Researcher: The target is a type II toxin-antitoxin system RelE/ParE family toxin from the Patescibacteria group, possibly just one domain of it.

Target sequence: MVRYQVLTHRAVKKFIDTLDRPRRARIDRFYEIFVLYGNALPVKYLKKIASRVWELRPGDVRLFLTIKGNTGYVVHAIYKKTQKTPKKDLDLAIKRIKEEVG

Starting minibinder: DDVPLNTPLDADDDDGEEDLEGLPPEVQFHVRLYNMARRQAREFARRRPTDGPARVEGIVALVREHAGARGEQLEFARRVARKLVRRAMQ

Where is the site?

Modeller: It runs mainly along the target's helical stretch from Arg21 to Tyr37, plus loop residues Pro42, Lys44 and Tyr45. All structures and binding changes here are computed, and none is confirmed by measurement.

Researcher: Would the binder substitution p.Asp19Leu mature affinity?

Modeller: No, predicted affinity erodes sharply. Binder loop residue Asp19 forms a salt bridge with target Arg26, and the variant has no reliable docked structure. Leucine cannot pair with that charge, a likely cause.

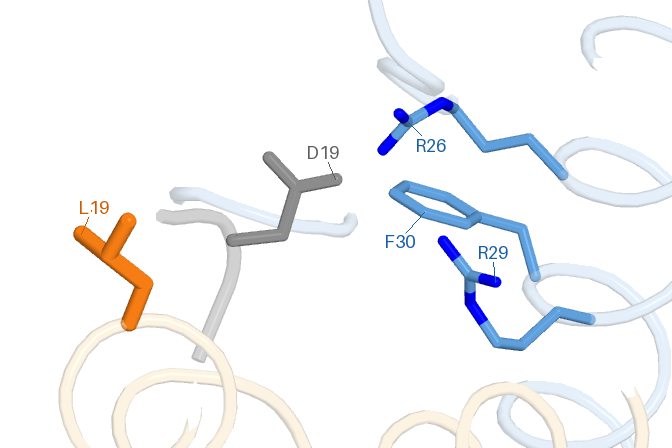
p.Asp19Leu overlaid on the earlier pose near target Arg26, Arg29 and Phe30, with the old side chain gray, the new orange and target residues blue. The close-ups each come from a single predicted structure, whose polar contacts are dashed; the text follows the consensus of the predictions, so the two can differ.

Researcher: With p.Leu23Ile + p.Tyr34Arg + p.Val80Arg, does the binder become less sticky?

Modeller: Yes, far less, as predicted, and its placement becomes uncertain. Binder loop residue Leu23 rests against target Pro42 and Tyr45. Tyr34, in binder helix 1, hydrogen-bonds to target Asp28 and lies across Asp28, Arg29 and Glu32, while Val80 in helix 3 touches Glu32. The arginines may fit poorly despite the nearby acids, but no substitution is isolated.

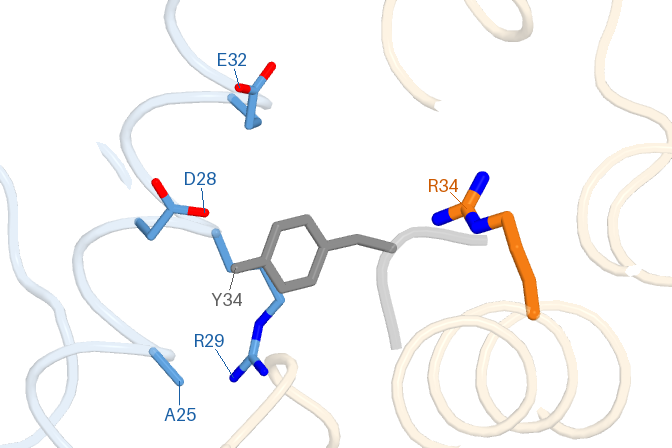
p.Tyr34Arg overlaid on the earlier pose near target Ala25, Asp28, Arg29 and Glu32.

Researcher: Is p.Asp19Pro + p.Val80Ala expected to increase affinity?

Modeller: No, a large decrease is expected, with no dependable binding arrangement. Proline, like leucine, cannot bridge to target Arg26, and alanine offers less surface to target Glu32. Either could matter.

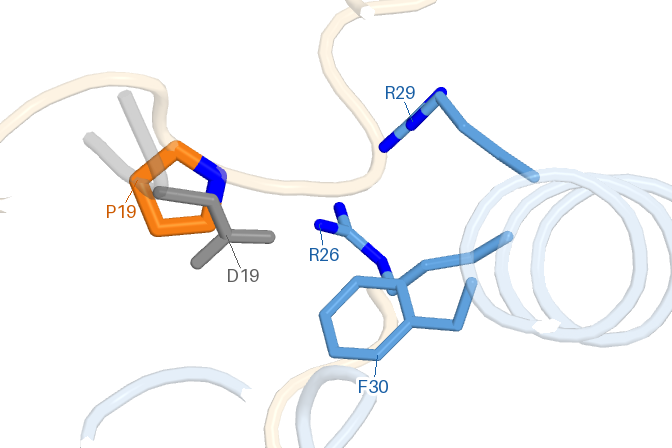
p.Asp19Pro overlaid on the earlier pose near target Arg26, Arg29 and Phe30.

Researcher: Does p.Asp15Val + p.Tyr34Phe + p.Lys83Ser give the target a stronger partner?

Modeller: No, a much weaker one is predicted, without a settled position. Binder loop residue Asp15 has a backbone hydrogen bond to target Arg29, and Lys83 in helix 3 bridges to target Asp28 and Glu32. Serine drops that charge and phenylalanine drops Tyr34's hydroxyl, so several causes are possible.

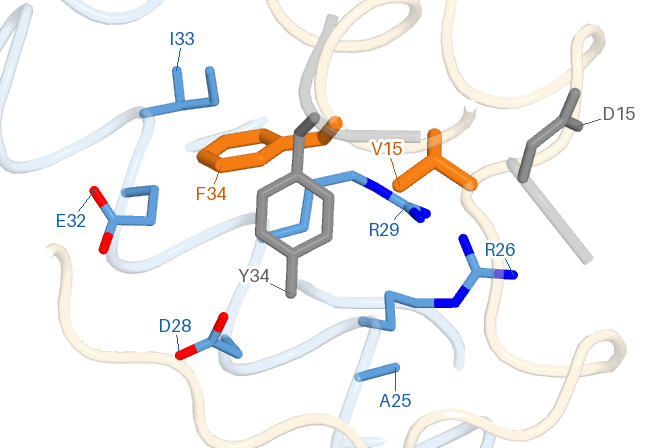
p.Tyr34Phe + p.Asp15Val overlaid on the earlier pose near target Arg26, Asp28, Arg29 and Glu32.

Researcher: Would you expect p.Tyr34Phe alone to loosen the hold?

Modeller: Yes, the modelled hold loosens greatly, and docking is unreliable. The ring remains and only the hydroxyl goes, suggesting that the hydrogen bond to target Asp28 is central.

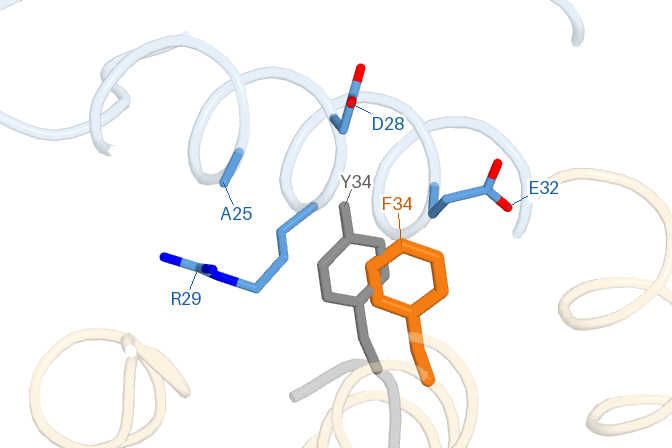
p.Tyr34Phe near target Ala25, Asp28, Arg29 and Glu32.

Researcher: Can I order p.Pro49Leu + p.Ala77Gly + p.Val85Ile without worrying about losing binding?

Modeller: Predicted binding improves, so this becomes the best design so far. Neither binder loop position 49 nor helix 3 positions 77 and 85 touch the target consistently, before or after. Binder Glu72 newly meets target Met1, perhaps through a subtle shift, but no single substitution can take credit.

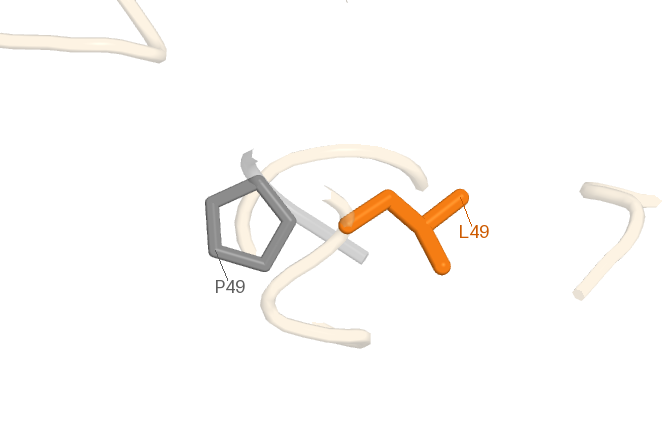
p.Pro49Leu, with no target residue close enough to draw.

Researcher: Would p.Glu26Thr count as affinity-maturing?

Modeller: Yes, computed affinity matures, and we carry it forward. Glu26, in binder helix 1, leans on target Tyr37 and has a backbone hydrogen bond to it. Threonine keeps that bond and trades the packing for another hydrogen bond. A short polar side chain may suit this spot better.

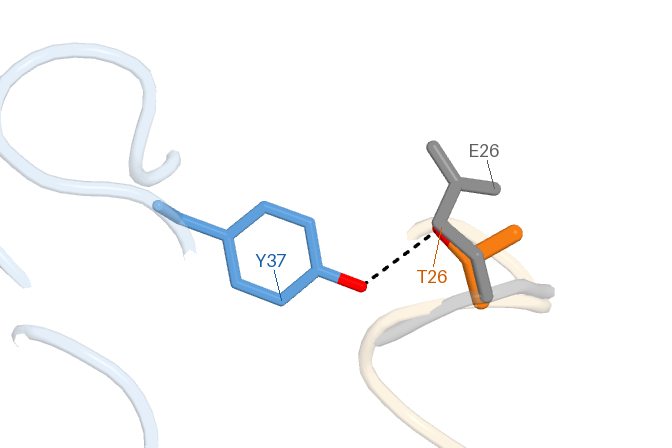
p.Glu26Thr beside target Tyr37.

Researcher: Does p.Arg42Tyr + p.Glu72Met + p.Phe76Asp make the binder less sticky?

Modeller: Yes, much less in the prediction, which cannot place it firmly. Binder Arg42 in helix 1 sits near like-charged target Arg21, and Glu72 in helix 3 touches target Met1. Phe76, also in helix 3, covers target Glu32 and Leu36. Aspartate there removes a hydrophobic ring and puts acid beside acid, plausibly outweighing any relief near Arg21.

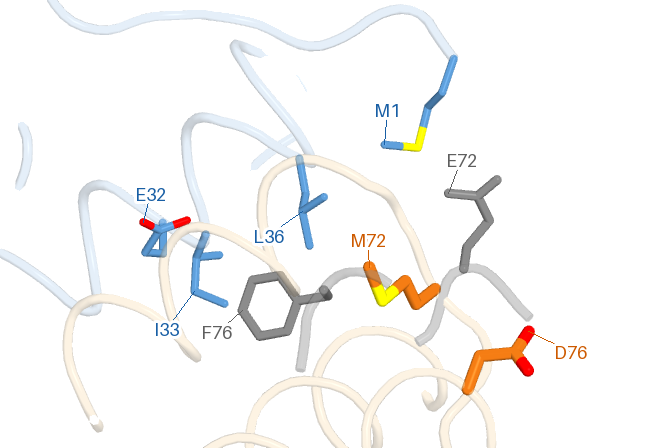
p.Phe76Asp + p.Glu72Met overlaid on the earlier pose near target Met1, Glu32, Ile33 and Leu36.

Researcher: Should p.Leu23Tyr + p.Arg38Lys increase affinity?

Modeller: No, a steep decrease is expected, and the complex is poorly defined. Tyrosine may crowd binder Leu23's place against target Pro42 and Tyr45. Lysine in helix 1 keeps Arg38's charge but may not reproduce its packing on target Ala25.

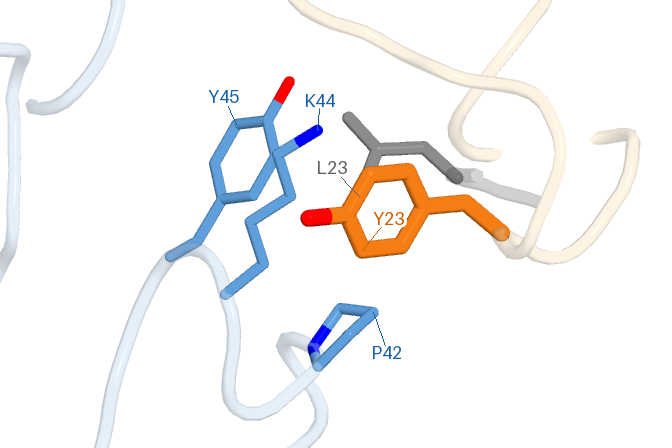
p.Leu23Tyr near target Pro42, Lys44 and Tyr45.

Researcher: Would p.Glu18Met + p.Glu21Asp + p.Tyr34Ile make a stronger partner than the best design so far?

Modeller: No, a far weaker one is modelled, with no trustworthy fit. In the binder loop, Glu18 has no lasting contact and Glu21 has a backbone hydrogen bond to target Lys44. Tyr34 now bonds to target Ala25's backbone as well as Asp28. Isoleucine lacks the hydroxyl, which could be explanation enough, given phenylalanine's result.

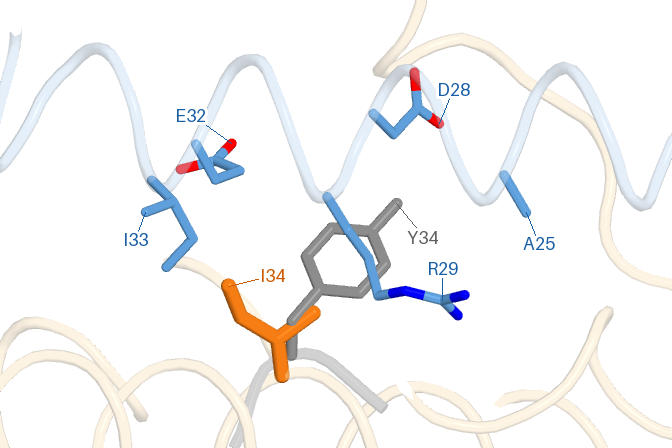
p.Tyr34Ile near target Ala25, Asp28, Arg29, Glu32 and Ile33.

Researcher: Would p.Ala37Val + p.Val63Leu loosen the hold?

Modeller: No, the predicted hold tightens, and both are kept. These positions in binder helices 1 and 2 make no steady target contact in either form. Larger hydrophobic side chains might firm up the binder's fold, but the contacts don't explain the gain.

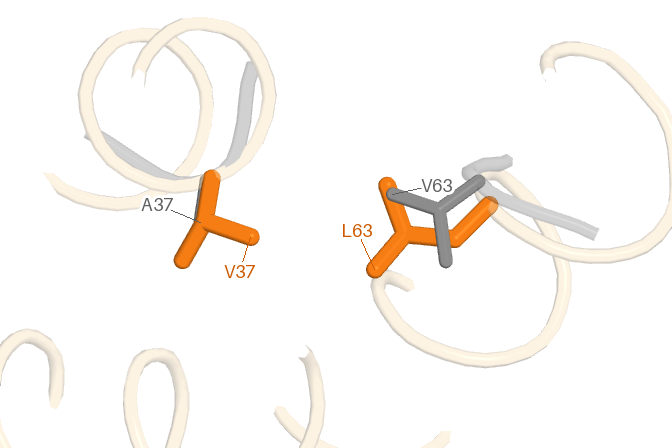
p.Ala37Val + p.Val63Leu, with no target residue close enough to draw.

Researcher: Can I order p.Ala11Met + p.Arg79Leu without losing binding?

Modeller: No, predicted binding drops heavily, leaving the docking in doubt. Binder loop residue Ala11 has no regular contact. Arg79, in helix 3, bridges to target Glu32 while sitting near target Arg3. Losing that attraction may cost more than removing the repulsion saves, though methionine could contribute.

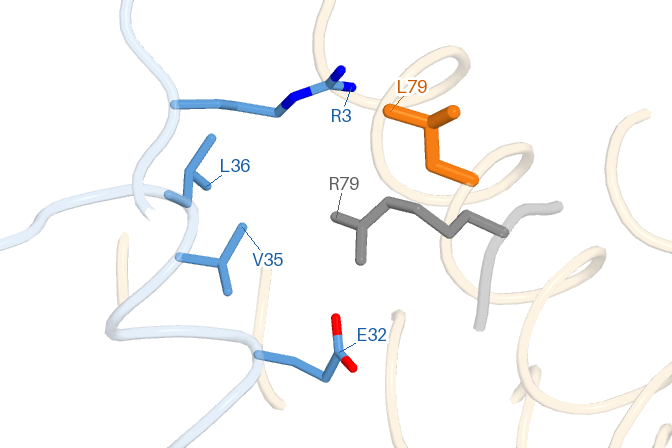
p.Arg79Leu near target Arg3, Glu32, Val35 and Leu36.

Researcher: Would p.Val3Ile + p.Lys83Pro mature affinity?

Modeller: No, computed affinity erodes badly, and no convincing complex emerges. Binder loop residue Val3 only grazes target Arg21. Proline is the likelier cause, since it gives up Lys83's bridges to target Asp28 and Glu32 and may kink helix 3.

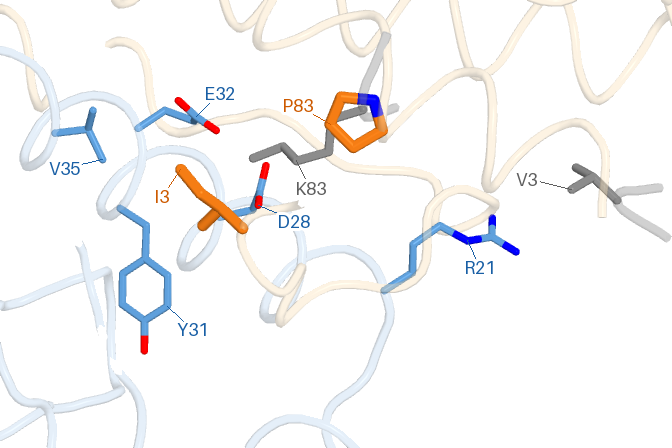
p.Val3Ile + p.Lys83Pro overlaid on the earlier pose near target Arg21, Asp28 and Glu32.

Researcher: With p.Ala11Asp + p.Gly52Ala + p.Ala61Arg, is the binder less sticky?

Modeller: No, it is predicted to be about equally sticky, and they are not adopted. Binder loop position 11 and helix 2 positions 52 and 61 have no persistent target contact before or after, which fits.

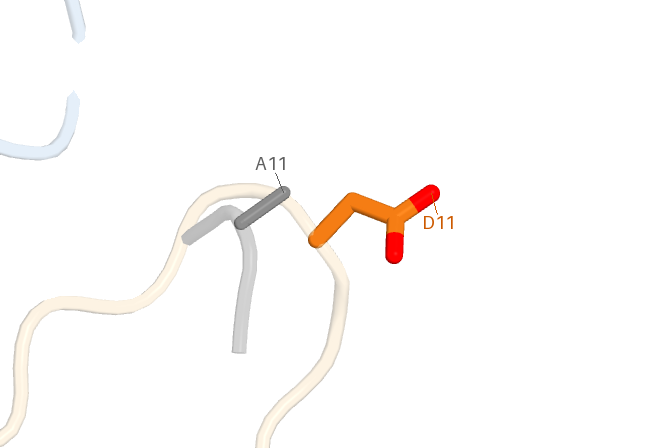
p.Ala11Asp, with no target residue close enough to draw.

Researcher: Is p.Gly16Asp + p.Val27Thr + p.Arg42His expected to raise affinity?

Modeller: No, a large fall is expected. Binder loop position 16 goes from brushing target Arg29 to bridging with target Arg26. Thr27 in helix 1 keeps valine's contacts with target Tyr37 and adds a hydrogen bond, while His42 escapes the repulsion from target Arg21. These changes look favorable and don't explain the loss.

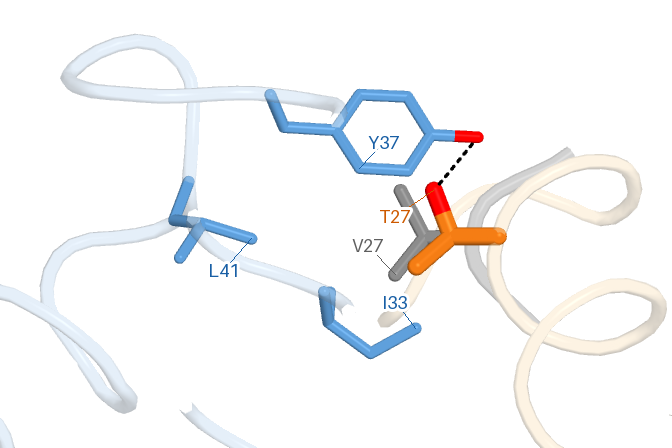
p.Val27Thr near target Ile33, Tyr37 and Leu41.

Researcher: Does p.Glu18Asp + p.Phe76Leu + p.Val80Ala give the target a stronger partner?

Modeller: No, the predicted partner is much weaker, and its position is unresolved. Binder Glu18 by now has a backbone hydrogen bond to target Lys44, which aspartate could in principle keep. Shrinking binder Phe76 and Val80 probably thins the packing over target Glu32 and Leu36, though neither is tested alone.

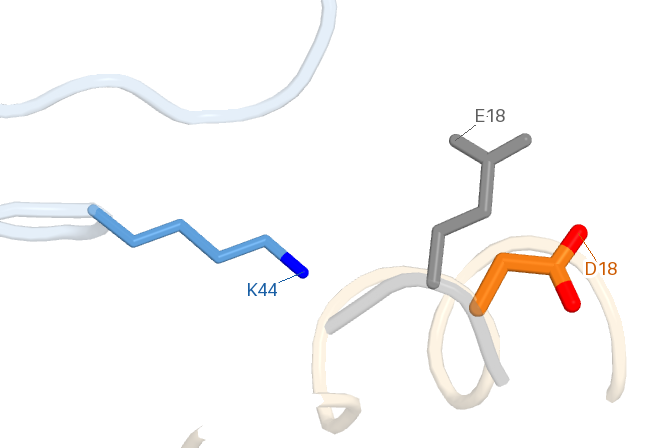
p.Glu18Asp beside target Lys44.

Researcher: Would p.Leu20Tyr + p.Leu23Ala + p.Arg87Glu loosen the hold?

Modeller: No, the modelled hold is about unchanged, so the best design so far stands. Binder loop position 20 gains packing on target Phe30 and Ile33. Ala23 loses target Pro42 but still touches Tyr45, adding a backbone hydrogen bond. Helix 3 loses Arg87's bridge to target Asp28. Elsewhere, binder Asp19 packs against target Arg26, and binder Glu21 gains a backbone bond to Tyr45. Gains may offset losses.

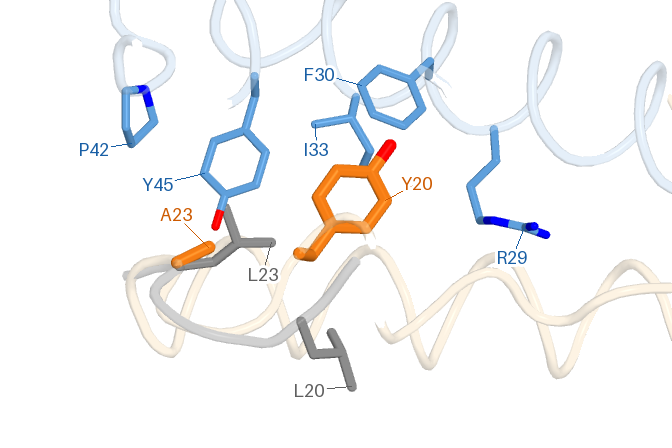
p.Leu23Ala + p.Leu20Tyr near target Arg29, Phe30, Ile33, Pro42 and Tyr45.

Researcher: Which design is best overall?

Modeller: The one carrying p.Glu26Thr + p.Ala37Val + p.Pro49Leu + p.Val63Leu + p.Ala77Gly + p.Val85Ile. Its predicted binding is far better than the start's, with a confidently modelled interface. Of these, only Thr26 steadily touches the target, retaining just its backbone bond to Tyr37 in this model.

Final sequence: DDVPLNTPLDADDDDGEEDLEGLPPTVQFHVRLYNMVRRQAREFARRRLTDGPARVEGIVALLREHAGARGEQLEFGRRVARKLIRRAMQ

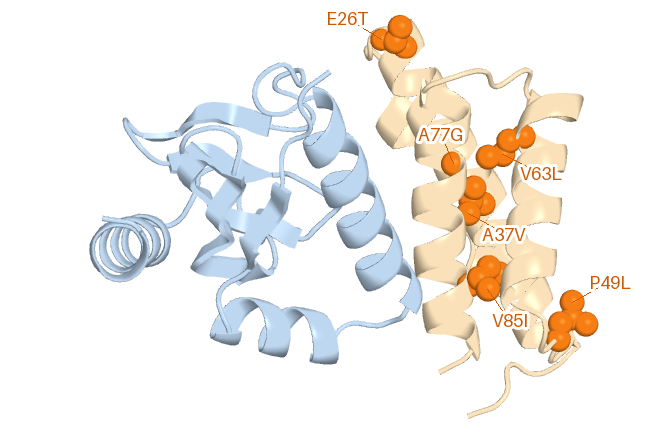
The final complex, with the target pale blue, the binder pale orange and side chains that differ from the start as orange spheres.

Researcher: What does this target want from a binder?

Modeller: The predictions favor matching its charges: acidic binder residues at 12, 14 and 19 for target Arg21, Arg26 and Arg29, and basic ones at 79 and 83 for target Asp28 and Glu32. They favor binder Tyr34, hydroxyl included, at the center, and Thr26 beside target Tyr37. Binder Leu23, Phe76 and Val80 supply hydrophobic packing, though position 23 tolerates alanine in one combination that includes Tyr20.

The clearest changes to avoid are removing binder Tyr34's hydroxyl or Asp19's charge. Combinations that neutralize binder positions 79 or 83, or shrink 76 or 80, also fare poorly. Extra polar contacts do not guarantee better predicted binding, and substitutions away from the interface can improve it.